# An antibody Fv against a Ponticaulis SseB domain protein

The surface covered by this antibody combines helices, strands and loops, with aromatic and aliphatic side chains lying among charged ones. It belongs to an SseB protein N-terminal domain-containing protein from Ponticaulis.

Target sequence: MEQLVSVFIPQNQLETDLQAAQADPENFGAFLKKFLLAEVYVPSVTDVEKDPESFRPVLYDKKGEPLMIVFTSKDRAKAVAHIGQFGMPLRVATLVKRMPPGTGLFVNPGESVSFNMSAEGLRRLGQGFY

Starting heavy-chain and light-chain variable domains: VH: EVQLEQSGAELMKPGASVKISCKATGYFFGEFEFEWIKQRPGHSLEWIGEIDSETGKIYYNEKVKGKVTFTADASSNTAYMQLSSLTSEDSAVYYCARWVFDDPYWGQGTTLTVSS VL: DIELTQSPATLSVTPGDSVSLSCRASQSVGIDLHWYQQKSHESPRLLIKYATTLVSGIPSRFSGSGSGTDFTLSINSVETEDFGVYFCQQDYKYPSTFGGGTKLDIK

Here is the predicted structure of the unmutated complex.
Amino acid sequence: MEQLVSVFIPQNQLETDLQAAQADPENFGAFLKKFLLAEVYVPSVTDVEKDPESFRPVLYDKKGEPLMIVFTSKDRAKAVAHIGQFGMPLRVATLVKRMPPGTGLFVNPGESVSFNMSAEGLRRLGQGFY
Amino acid sequence: EVQLEQSGAELMKPGASVKISCKATGYFFGEFEFEWIKQRPGHSLEWIGEIDSETGKIYYNEKVKGKVTFTADASSNTAYMQLSSLTSEDSAVYYCARWVFDDPYWGQGTTLTVSS
Amino acid sequence: DIELTQSPATLSVTPGDSVSLSCRASQSVGIDLHWYQQKSHESPRLLIKYATTLVSGIPSRFSGSGSGTDFTLSINSVETEDFGVYFCQQDYKYPSTFGGGTKLDIK
Repeated sequence: MEQLVSVFIPQNQLETDLQAAQADPENFGAFLKKFLLAEVYVPSVTDVEKDPESFRPVLYDKKGEPLMIVFTSKDRAKAVAHIGQFGMPLRVATLVKRMPPGTGLFVNPGESVSFNMSAEGLRRLGQGFY
Repeated sequence: EVQLEQSGAELMKPGASVKISCKATGYFFGEFEFEWIKQRPGHSLEWIGEIDSETGKIYYNEKVKGKVTFTADASSNTAYMQLSSLTSEDSAVYYCARWVFDDPYWGQGTTLTVSS
Repeated sequence: DIELTQSPATLSVTPGDSVSLSCRASQSVGIDLHWYQQKSHESPRLLIKYATTLVSGIPSRFSGSGSGTDFTLSINSVETEDFGVYFCQQDYKYPSTFGGGTKLDIK
């Protein structure tokens, strides 16, 4: 018996909402409003428990634009554990205000339920464009 | 459901110009980029470039510089590609595409035939 | 421009066979390598994104591996609906580029 194996089982409400929005893009706008208020896990190259001000996010370069890697739950961050074994939870609204200019976002790299957002799209999200 | 609807097939003479449209429907928010891809019969896909329909930012493949012009109408969620000075080398299927949540959505393709 | 070289150009198999398709980049593209299937007279369909990530709704017999310059698409137990042409695409640097394709034919 051949089965399509579900590789993404939601662990929290954010992930349930993202999976639903990815399956039906008409829900994307409503999802983004919730995402702004949600908490994501942000991996760090540096040990933020010893020195929180040393925070160095894991970045993905795409067409000359850096994308900050974040995850909808801590367990998913194992995908980048080899270069970002530390991290912290942050509200997306806080993250948007603290990110360097010109930096986008890559949510859940390595998962079928994932997305990225340009620096301009993320700026619009932070300004309440939705 | 996200859908990209392209204008119909075109039969053109060498030296003419043609404008192909791509209208996006079925979603309410996201990234606004439209991509254009060329495929000649029996050949691979060739990326032509992209346009952001909201900001007007454009990237052309250098290989098509001077051949194509992108425009877009954000209010109708429609992108346009104009090809000028047509030659038989422009005969191809032209696709538009958009990325929604890292999933690409492709138009049905527009067949352009340039024949004397 | 980053050149993608696909091999073999054509692969003839019987349904039930397992196959591997190769895509090699002229310079590193990290994981920004995507696999598409295209059937005759149809638009391309994304199978694998970012080298290894199976797109929702694509059968689990498809898998991708590799990073940097060498990438592989694997199909375990090919089914009749899998025949068509397979393309790789890099979207790491402008201009985005595609491989020449591998045609999967029934033997």

All structures and binding effects here are computed, not measured. Numbering runs sequentially along each chain, without an antibody scheme. Each variant is built on, and compared with, the incumbent, meaning the best design so far.

## 1. Heavy-chain Gly30Val, light-chain Tyr92Leu

If heavy-chain Gly30Val and light-chain Tyr92Leu are applied, predicted binding goes up. In CDR-H1, glycine has no lasting contact, whereas valine rests against target Met117, Gly121, Arg124 and Leu125, its backbone hydrogen-bonding to Arg124. In CDR-L3, leucine keeps the backbone bond to target Lys63 and adds contact with Tyr60. Added nonpolar contact at either site may explain the gain. Both mutations carry forward.

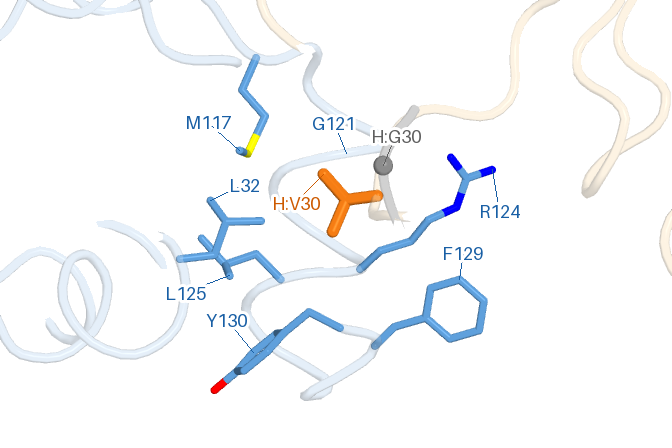
Heavy-chain Gly30Val, with the old residue (gray) overlaid on the new (orange), near target Met117, Gly121, Arg124 and Leu125 (blue). Only one of the repeated predictions is pictured each time, with dashes for its possible hydrogen bonds; a bond that most other predictions lack is treated as absent in the text.

## 2. Heavy-chain Asp102Asn, light-chain Thr53Ile

The variant with heavy-chain Asp102Asn and light-chain Thr53Ile is predicted to associate more readily than the incumbent. In CDR-H3, asparagine retains aspartate's contacts with target Phe115 and the Asn116 backbone, and also bonds to the Asn116 side chain; an amide can both donate and accept hydrogen bonds. In CDR-L2, threonine touches only target Ser112, while isoleucine spans the loop from Gly110 to Ser112. Either could help, and both are kept.

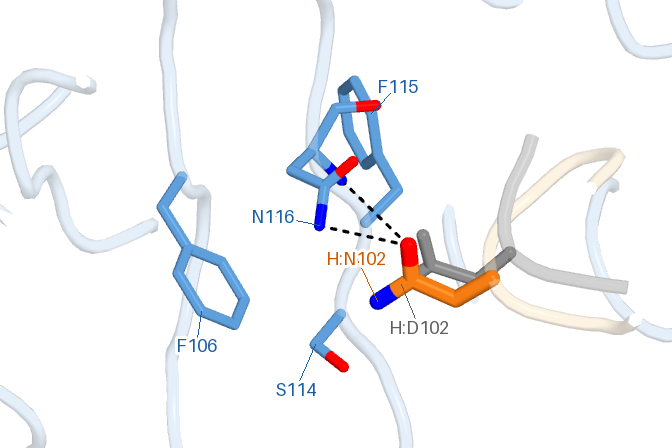
Heavy-chain Asp102Asn beside target Ser114, Phe115 and Asn116.

## 3. Heavy-chain Phe101Thr, light-chain Asp91Tyr

Carrying heavy-chain Phe101Thr and light-chain Asp91Tyr, the binder is impaired in predicted binding. The small CDR-H3 threonine still meets target Gln22, Phe28 and Phe115 and gains a backbone bond to Gln22, but cannot reach Leu18. The CDR-L3 tyrosine replaces salt bridges to target Lys62 and Lys63 with packing and a hydrogen bond to Lys63. Threonine may be too polar for its aromatic neighbors, or tyrosine too bulky beside the lysines. The incumbent stands.

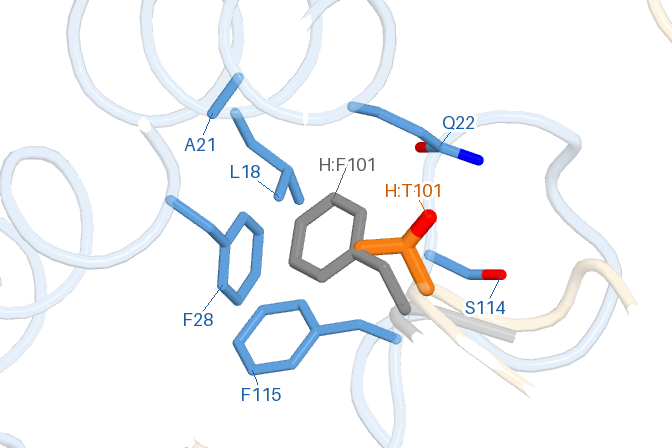
Heavy-chain Phe101Thr among target Leu18, Gln22, Phe28 and Phe115.

## 4. Heavy-chain Phe101Leu, light-chain Ile53Thr

Pairing heavy-chain Phe101Leu with light-chain Ile53Thr is computed to be unfavorable. Leucine exchanges target Leu18 for Ala21 while staying against Gln22, Phe28 and Phe115. The reversion to threonine gives up target Gly110 and Glu111, a plausible cost, although the pairing cannot separate the effects. The variant is set aside.

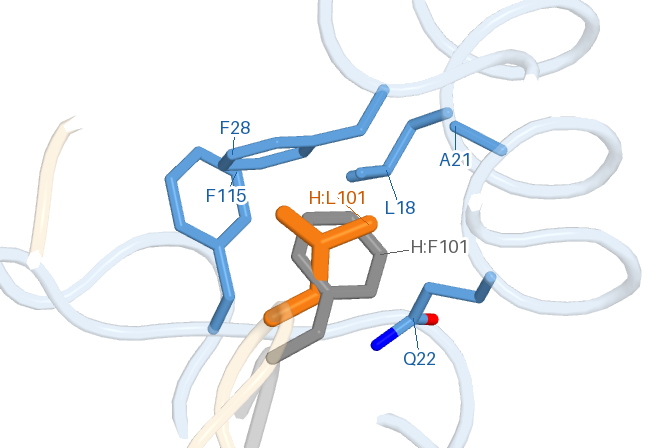
Heavy-chain Phe101Leu among target Leu18, Ala21, Phe28 and Phe115.

## 5. Heavy-chain Phe32Glu, light-chain Ile53Tyr

With heavy-chain Phe32Glu and light-chain Ile53Tyr, the modelled hold on the target is looser. The CDR-H1 phenylalanine lies against target Arg124, which glutamate only grazes despite its complementary charge. Tyrosine covers the same target loop residues as isoleucine. Lost packing or a poorer fit of the ring on that loop could be responsible, and neither mutation is kept.

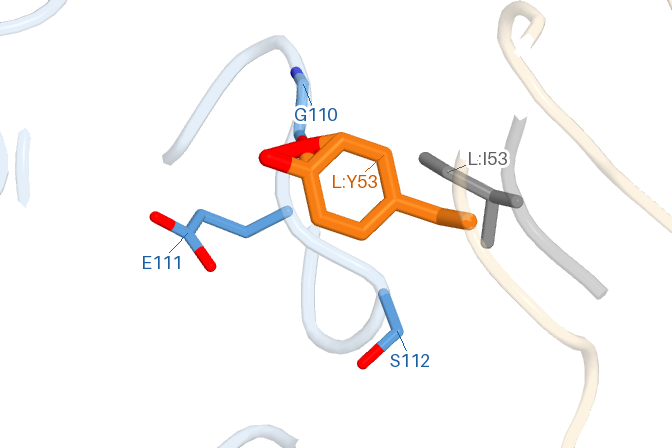
Light-chain Ile53Tyr beside target Gly110, Glu111 and Ser112.

## 6. Heavy-chain Val30Leu, light-chain Tyr50Pro and Tyr94Asp

Heavy-chain Val30Leu with light-chain Tyr50Pro and Tyr94Asp is expected to render the binder less potent. Leucine extends further along the target helix bearing Arg124, and aspartate adds a salt bridge to target Lys63. Proline, however, abandons the CDR-L2 tyrosine's contacts with target Phe106 and Asn116, and heavy-chain Asn102 also loses its bonds to Asn116. These losses apparently outweigh the gains, so the incumbent remains.

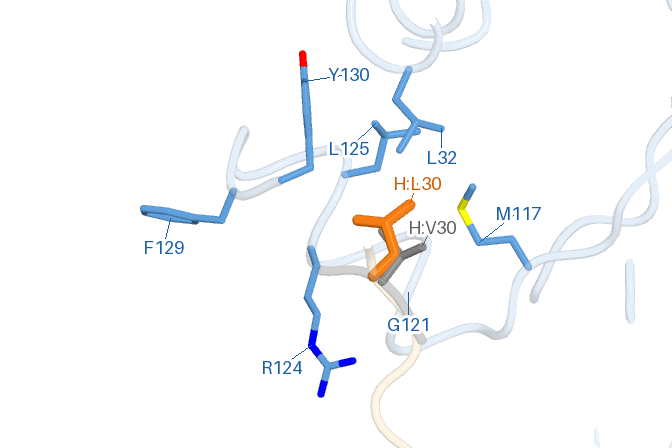
Heavy-chain Val30Leu near target Leu32, Met117, Arg124 and Leu125.

## 7. Heavy-chain Phe29Gly and Phe101Leu, light-chain Asp91Asn

If heavy-chain Phe29Gly and Phe101Leu are combined with light-chain Asp91Asn, predicted binding rises. Glycine forfeits contact with target Phe129, but neighboring heavy-chain Tyr27 and Phe28 gain contacts with target Pro25, the latter also with Leu32. A more flexible CDR-H1 may be settling differently.

Leucine trades target Leu18 for Pro25, keeps Phe28 and Phe115, and bonds through its backbone to Gln22. Asparagine replaces the lysine salt bridges with a hydrogen bond to target Lys63. No single mutation can take the credit, and all three carry forward.

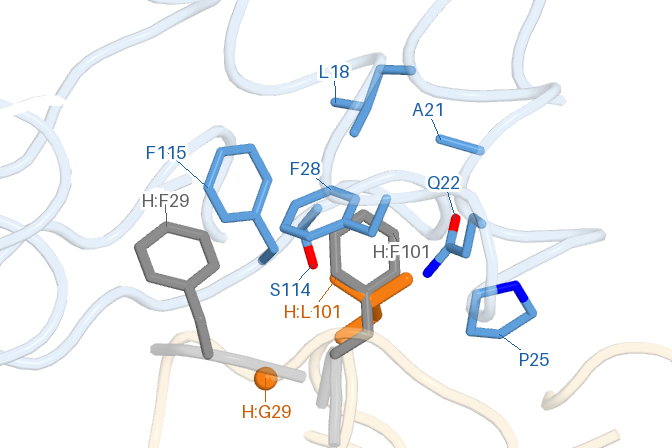
Heavy-chain Phe101Leu and Phe29Gly, with target Gln22, Pro25, Phe28 and Phe115.

## 8. Heavy-chain Lys57Tyr, light-chain Asp32Phe

The variant bearing heavy-chain Lys57Tyr and light-chain Asp32Phe is predicted to associate far less readily. The CDR-L1 aspartate hydrogen-bonds to target Tyr60 and pairs with Lys62. Phenylalanine touches both, along with Phe106, but supplies neither polar interaction. This seems the likelier cause, since the CDR-H2 mutation removes only a glancing contact with target Lys63. Both are discarded.

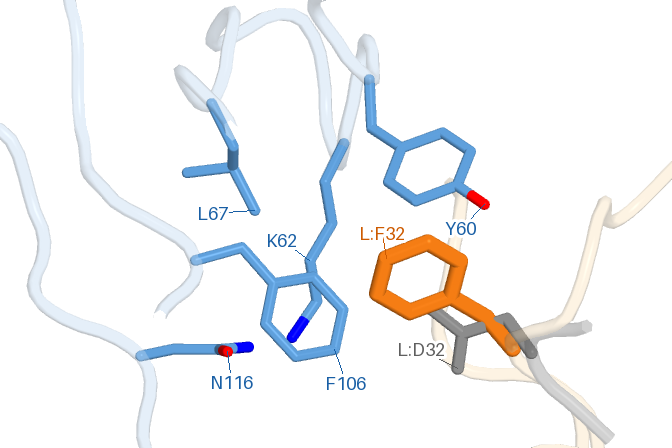
Light-chain Asp32Phe beside target Tyr60, Lys62 and Phe106.

## 9. Heavy-chain Val30Ile, light-chain Ile53Tyr and Asn91Glu

Carrying heavy-chain Val30Ile with light-chain Ile53Tyr and Asn91Glu, the binder has poorer computed binding. Isoleucine reaches target Leu125 and Tyr130 but loses valine's backbone bonds to Ser118, while nearby CDR-H1 residues release Pro25. Tyrosine adds a bond to the target Gly110 backbone, and glutamate restores a salt bridge to Lys63. The CDR-H1 rearrangement may cost more than these additions return. The incumbent is retained.

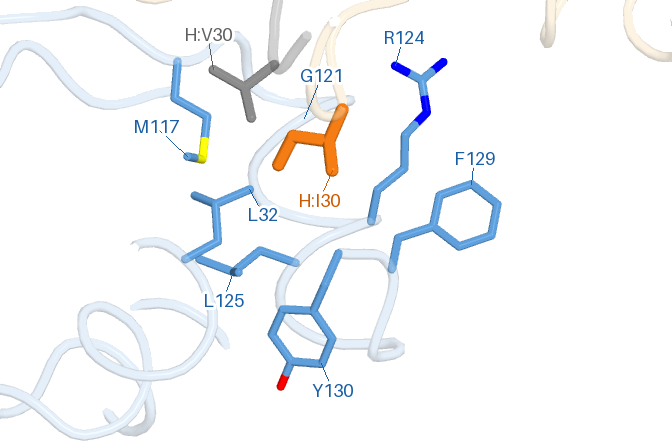
Heavy-chain Val30Ile near target Leu32, Met117, Leu125 and Tyr130.

## 10. Heavy-chain Gly26Ala and Phe28Asp, light-chain Tyr94Phe

Heavy-chain Gly26Ala and Phe28Asp with light-chain Tyr94Phe have essentially no predicted effect. Alanine loses glycine's backbone bond to target Glu26, and aspartate keeps only the ring's contacts with target Gly29 and Tyr130. New backbone bonds elsewhere, to Glu26 and Tyr130, may compensate. Phenylalanine meets target Lys63 as tyrosine does. The incumbent stays.

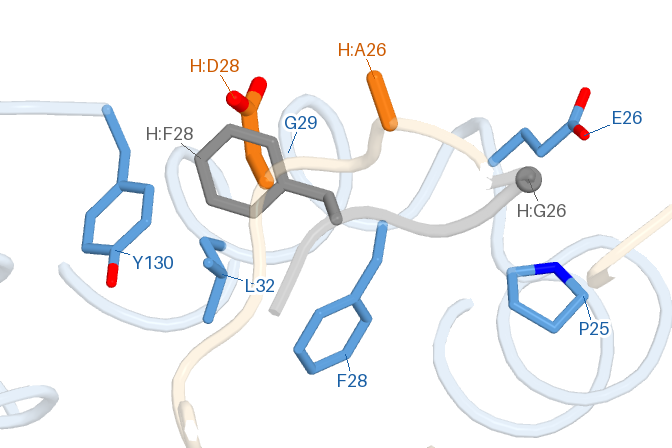
Heavy-chain Phe28Asp and Gly26Ala near target Pro25, Glu26, Gly29 and Tyr130.

## 11. Heavy-chain Asn102Arg, light-chain Asp32Ser and Tyr50Phe

With heavy-chain Asn102Arg and light-chain Asp32Ser and Tyr50Phe, the predicted hold is far looser. The complex cannot be modelled reliably, so the new contacts are unknown. Arginine may be too large for asparagine's place by target Ser114 and Asn116, and serine lacks the charge that pairs with Lys62. Phenylalanine removes only a hydroxyl from the ring facing target Phe106. None is adopted.

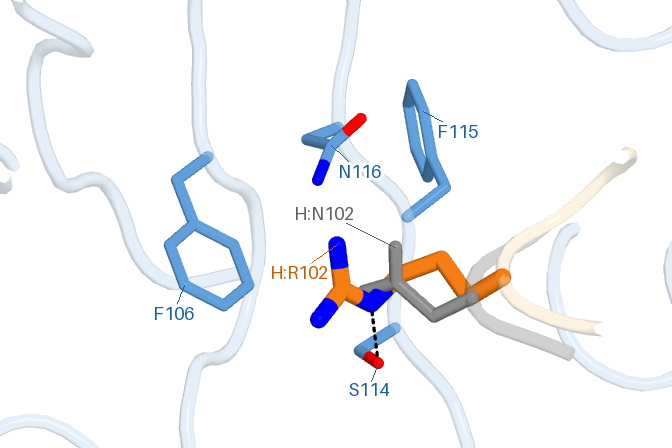
Heavy-chain Asn102Arg, with target Phe106, Ser114, Phe115 and Asn116.

## 12. Heavy-chain Gly29Leu, light-chain Ile53Thr and Tyr94Trp

Heavy-chain Gly29Leu with light-chain Ile53Thr and Tyr94Trp is expected to make binding much weaker. Leucine scarcely reaches target Phe129, and CDR-H1 loses backbone bonds to Pro25 and Ser118, suggesting that glycine permits a useful conformation. Threonine again uncovers target Gly110 and Glu111, while tryptophan preserves contact with Lys63. The incumbent is unchanged.

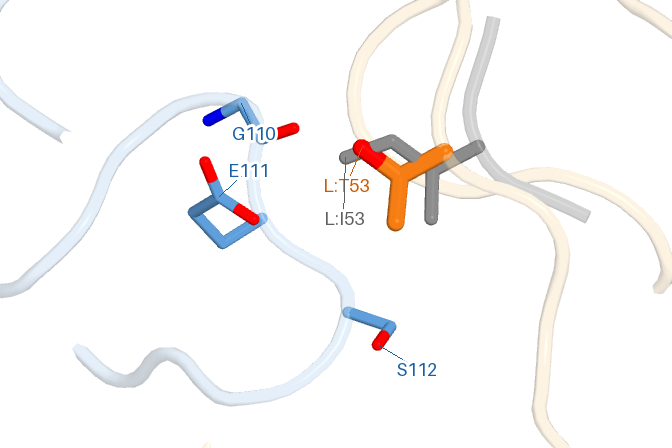
Light-chain Ile53Thr beside target Gly110, Glu111 and Ser112.

## 13. Heavy-chain Gly26Phe, light-chain Leu92Ala

If heavy-chain Gly26Phe and light-chain Leu92Ala are introduced, predicted binding falls. Phenylalanine leans on target Glu26 but loses glycine's backbone bond to it. Alanine keeps the backbone bond to target Lys63 yet lacks leucine's reach to Tyr60 and Lys62. Either loss could matter, and neither mutation is retained.

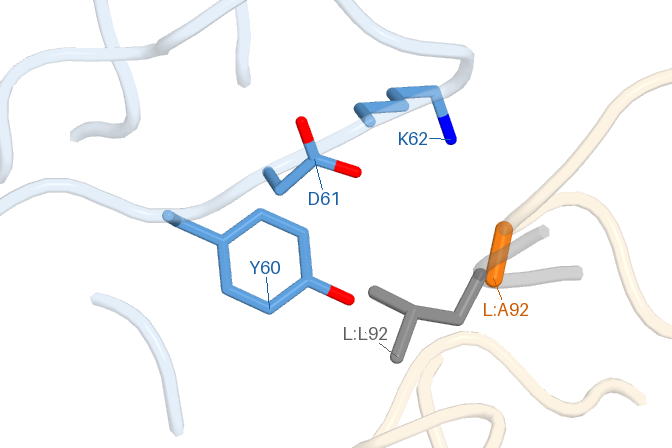
Light-chain Leu92Ala beside target Tyr60, Asp61 and Lys62.

## 14. Heavy-chain Phe28Lys, light-chain Gly30Ile

The variant with heavy-chain Phe28Lys and light-chain Gly30Ile is predicted to associate about as readily as the incumbent. Lysine sheds the ring's packing, including that with target Leu32 and Tyr130, but its backbone bonds to Pro25 and Gly29. In CDR-L1, isoleucine reaches target Tyr60 where glycine makes no stable contact, perhaps offsetting the loss. The incumbent holds.

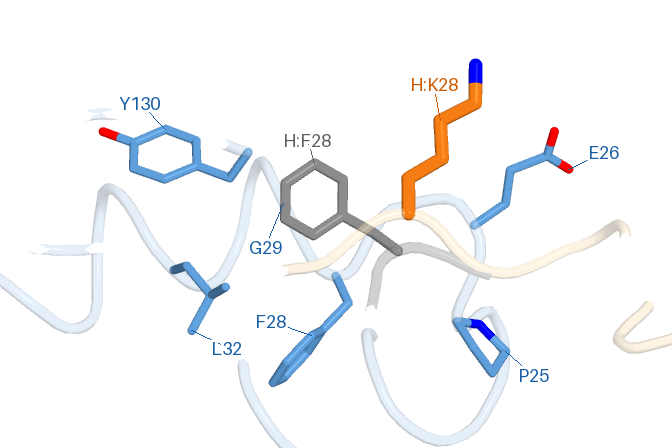
Heavy-chain Phe28Lys near target Pro25, Gly29, Leu32 and Tyr130.

## 15. Heavy-chain Phe28Asp, Val30Met and Glu50Asp

Carrying heavy-chain Phe28Asp, Val30Met and Glu50Asp, the binder is roughly unchanged in predicted binding. The CDR-H1 aspartate exchanges aromatic packing for hydrogen bonds to the backbone of target Phe28 and Gly29. Methionine keeps target Leu32 and Met117 but loses the bonds to Ser118. The shorter CDR-H2 acid still pairs with target Lys63. These exchanges appear to balance, and none is carried forward.

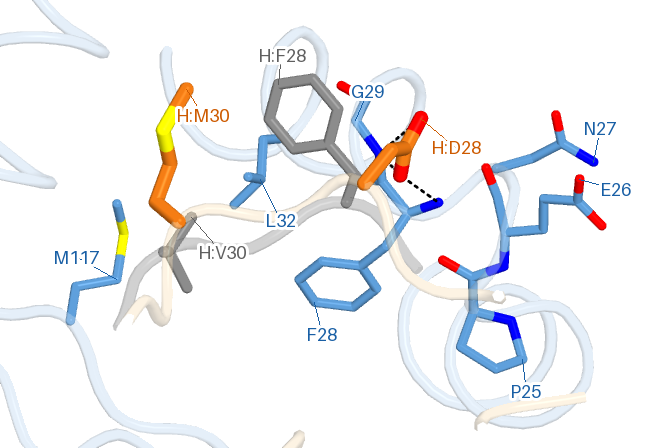
Heavy-chain Phe28Asp and Val30Met near target Phe28, Gly29, Leu32 and Met117.

## The resulting design and the target's preferences

Variant 7 is the best overall, with a confidently modelled interface and far better predicted binding than the starting design. It carries heavy-chain Phe29Gly, Gly30Val, Phe101Leu and Asp102Asn, and light-chain Thr53Ile, Asp91Asn and Tyr92Leu.

Final sequences: VH: EVQLEQSGAELMKPGASVKISCKATGYFGVEFEFEWIKQRPGHSLEWIGEIDSETGKIYYNEKVKGKVTFTADASSNTAYMQLSSLTSEDSAVYYCARWVLNDPYWGQGTTLTVSS VL: DIELTQSPATLSVTPGDSVSLSCRASQSVGIDLHWYQQKSHESPRLLIKYATILVSGIPSRFSGSGSGTDFTLSINSVETEDFGVYFCQQNLKYPSTFGGGTKLDIK

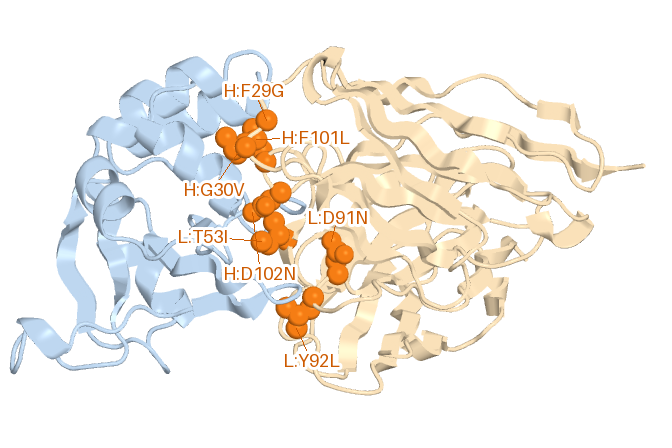
The final complex, with the target pale blue, the binder pale orange and side chains that differ from the start as orange spheres.

Because the mutations come in groups, preferences at single positions are inferences. On the heavy chain, the predictions favor glycine at 29 beside valine at 30, which meets target Leu32 and Met117. They also favor a hydrophobic residue at 101 against target Phe28 and Phe115, and a small amide at 102 for Ser114 and Asn116. Heavy-chain position 28 appears tolerant, even of either charge.

On the light chain, they favor aspartate at 32 for target Tyr60 and Lys62, tyrosine at 50 against Phe106, isoleucine at 53 across the Gly110 loop, and leucine at 92 against Tyr60. Target Lys63 is served by an acid at heavy-chain 50, with neutral asparagine sufficing at light-chain 91.

The predictions disfavor variants that remove the light-chain acid at 32 or ring at 50, put threonine or tyrosine at 53, or shorten 92 to alanine. The same holds for those with heavy-chain leucine at 29, threonine at 101 or arginine at 102.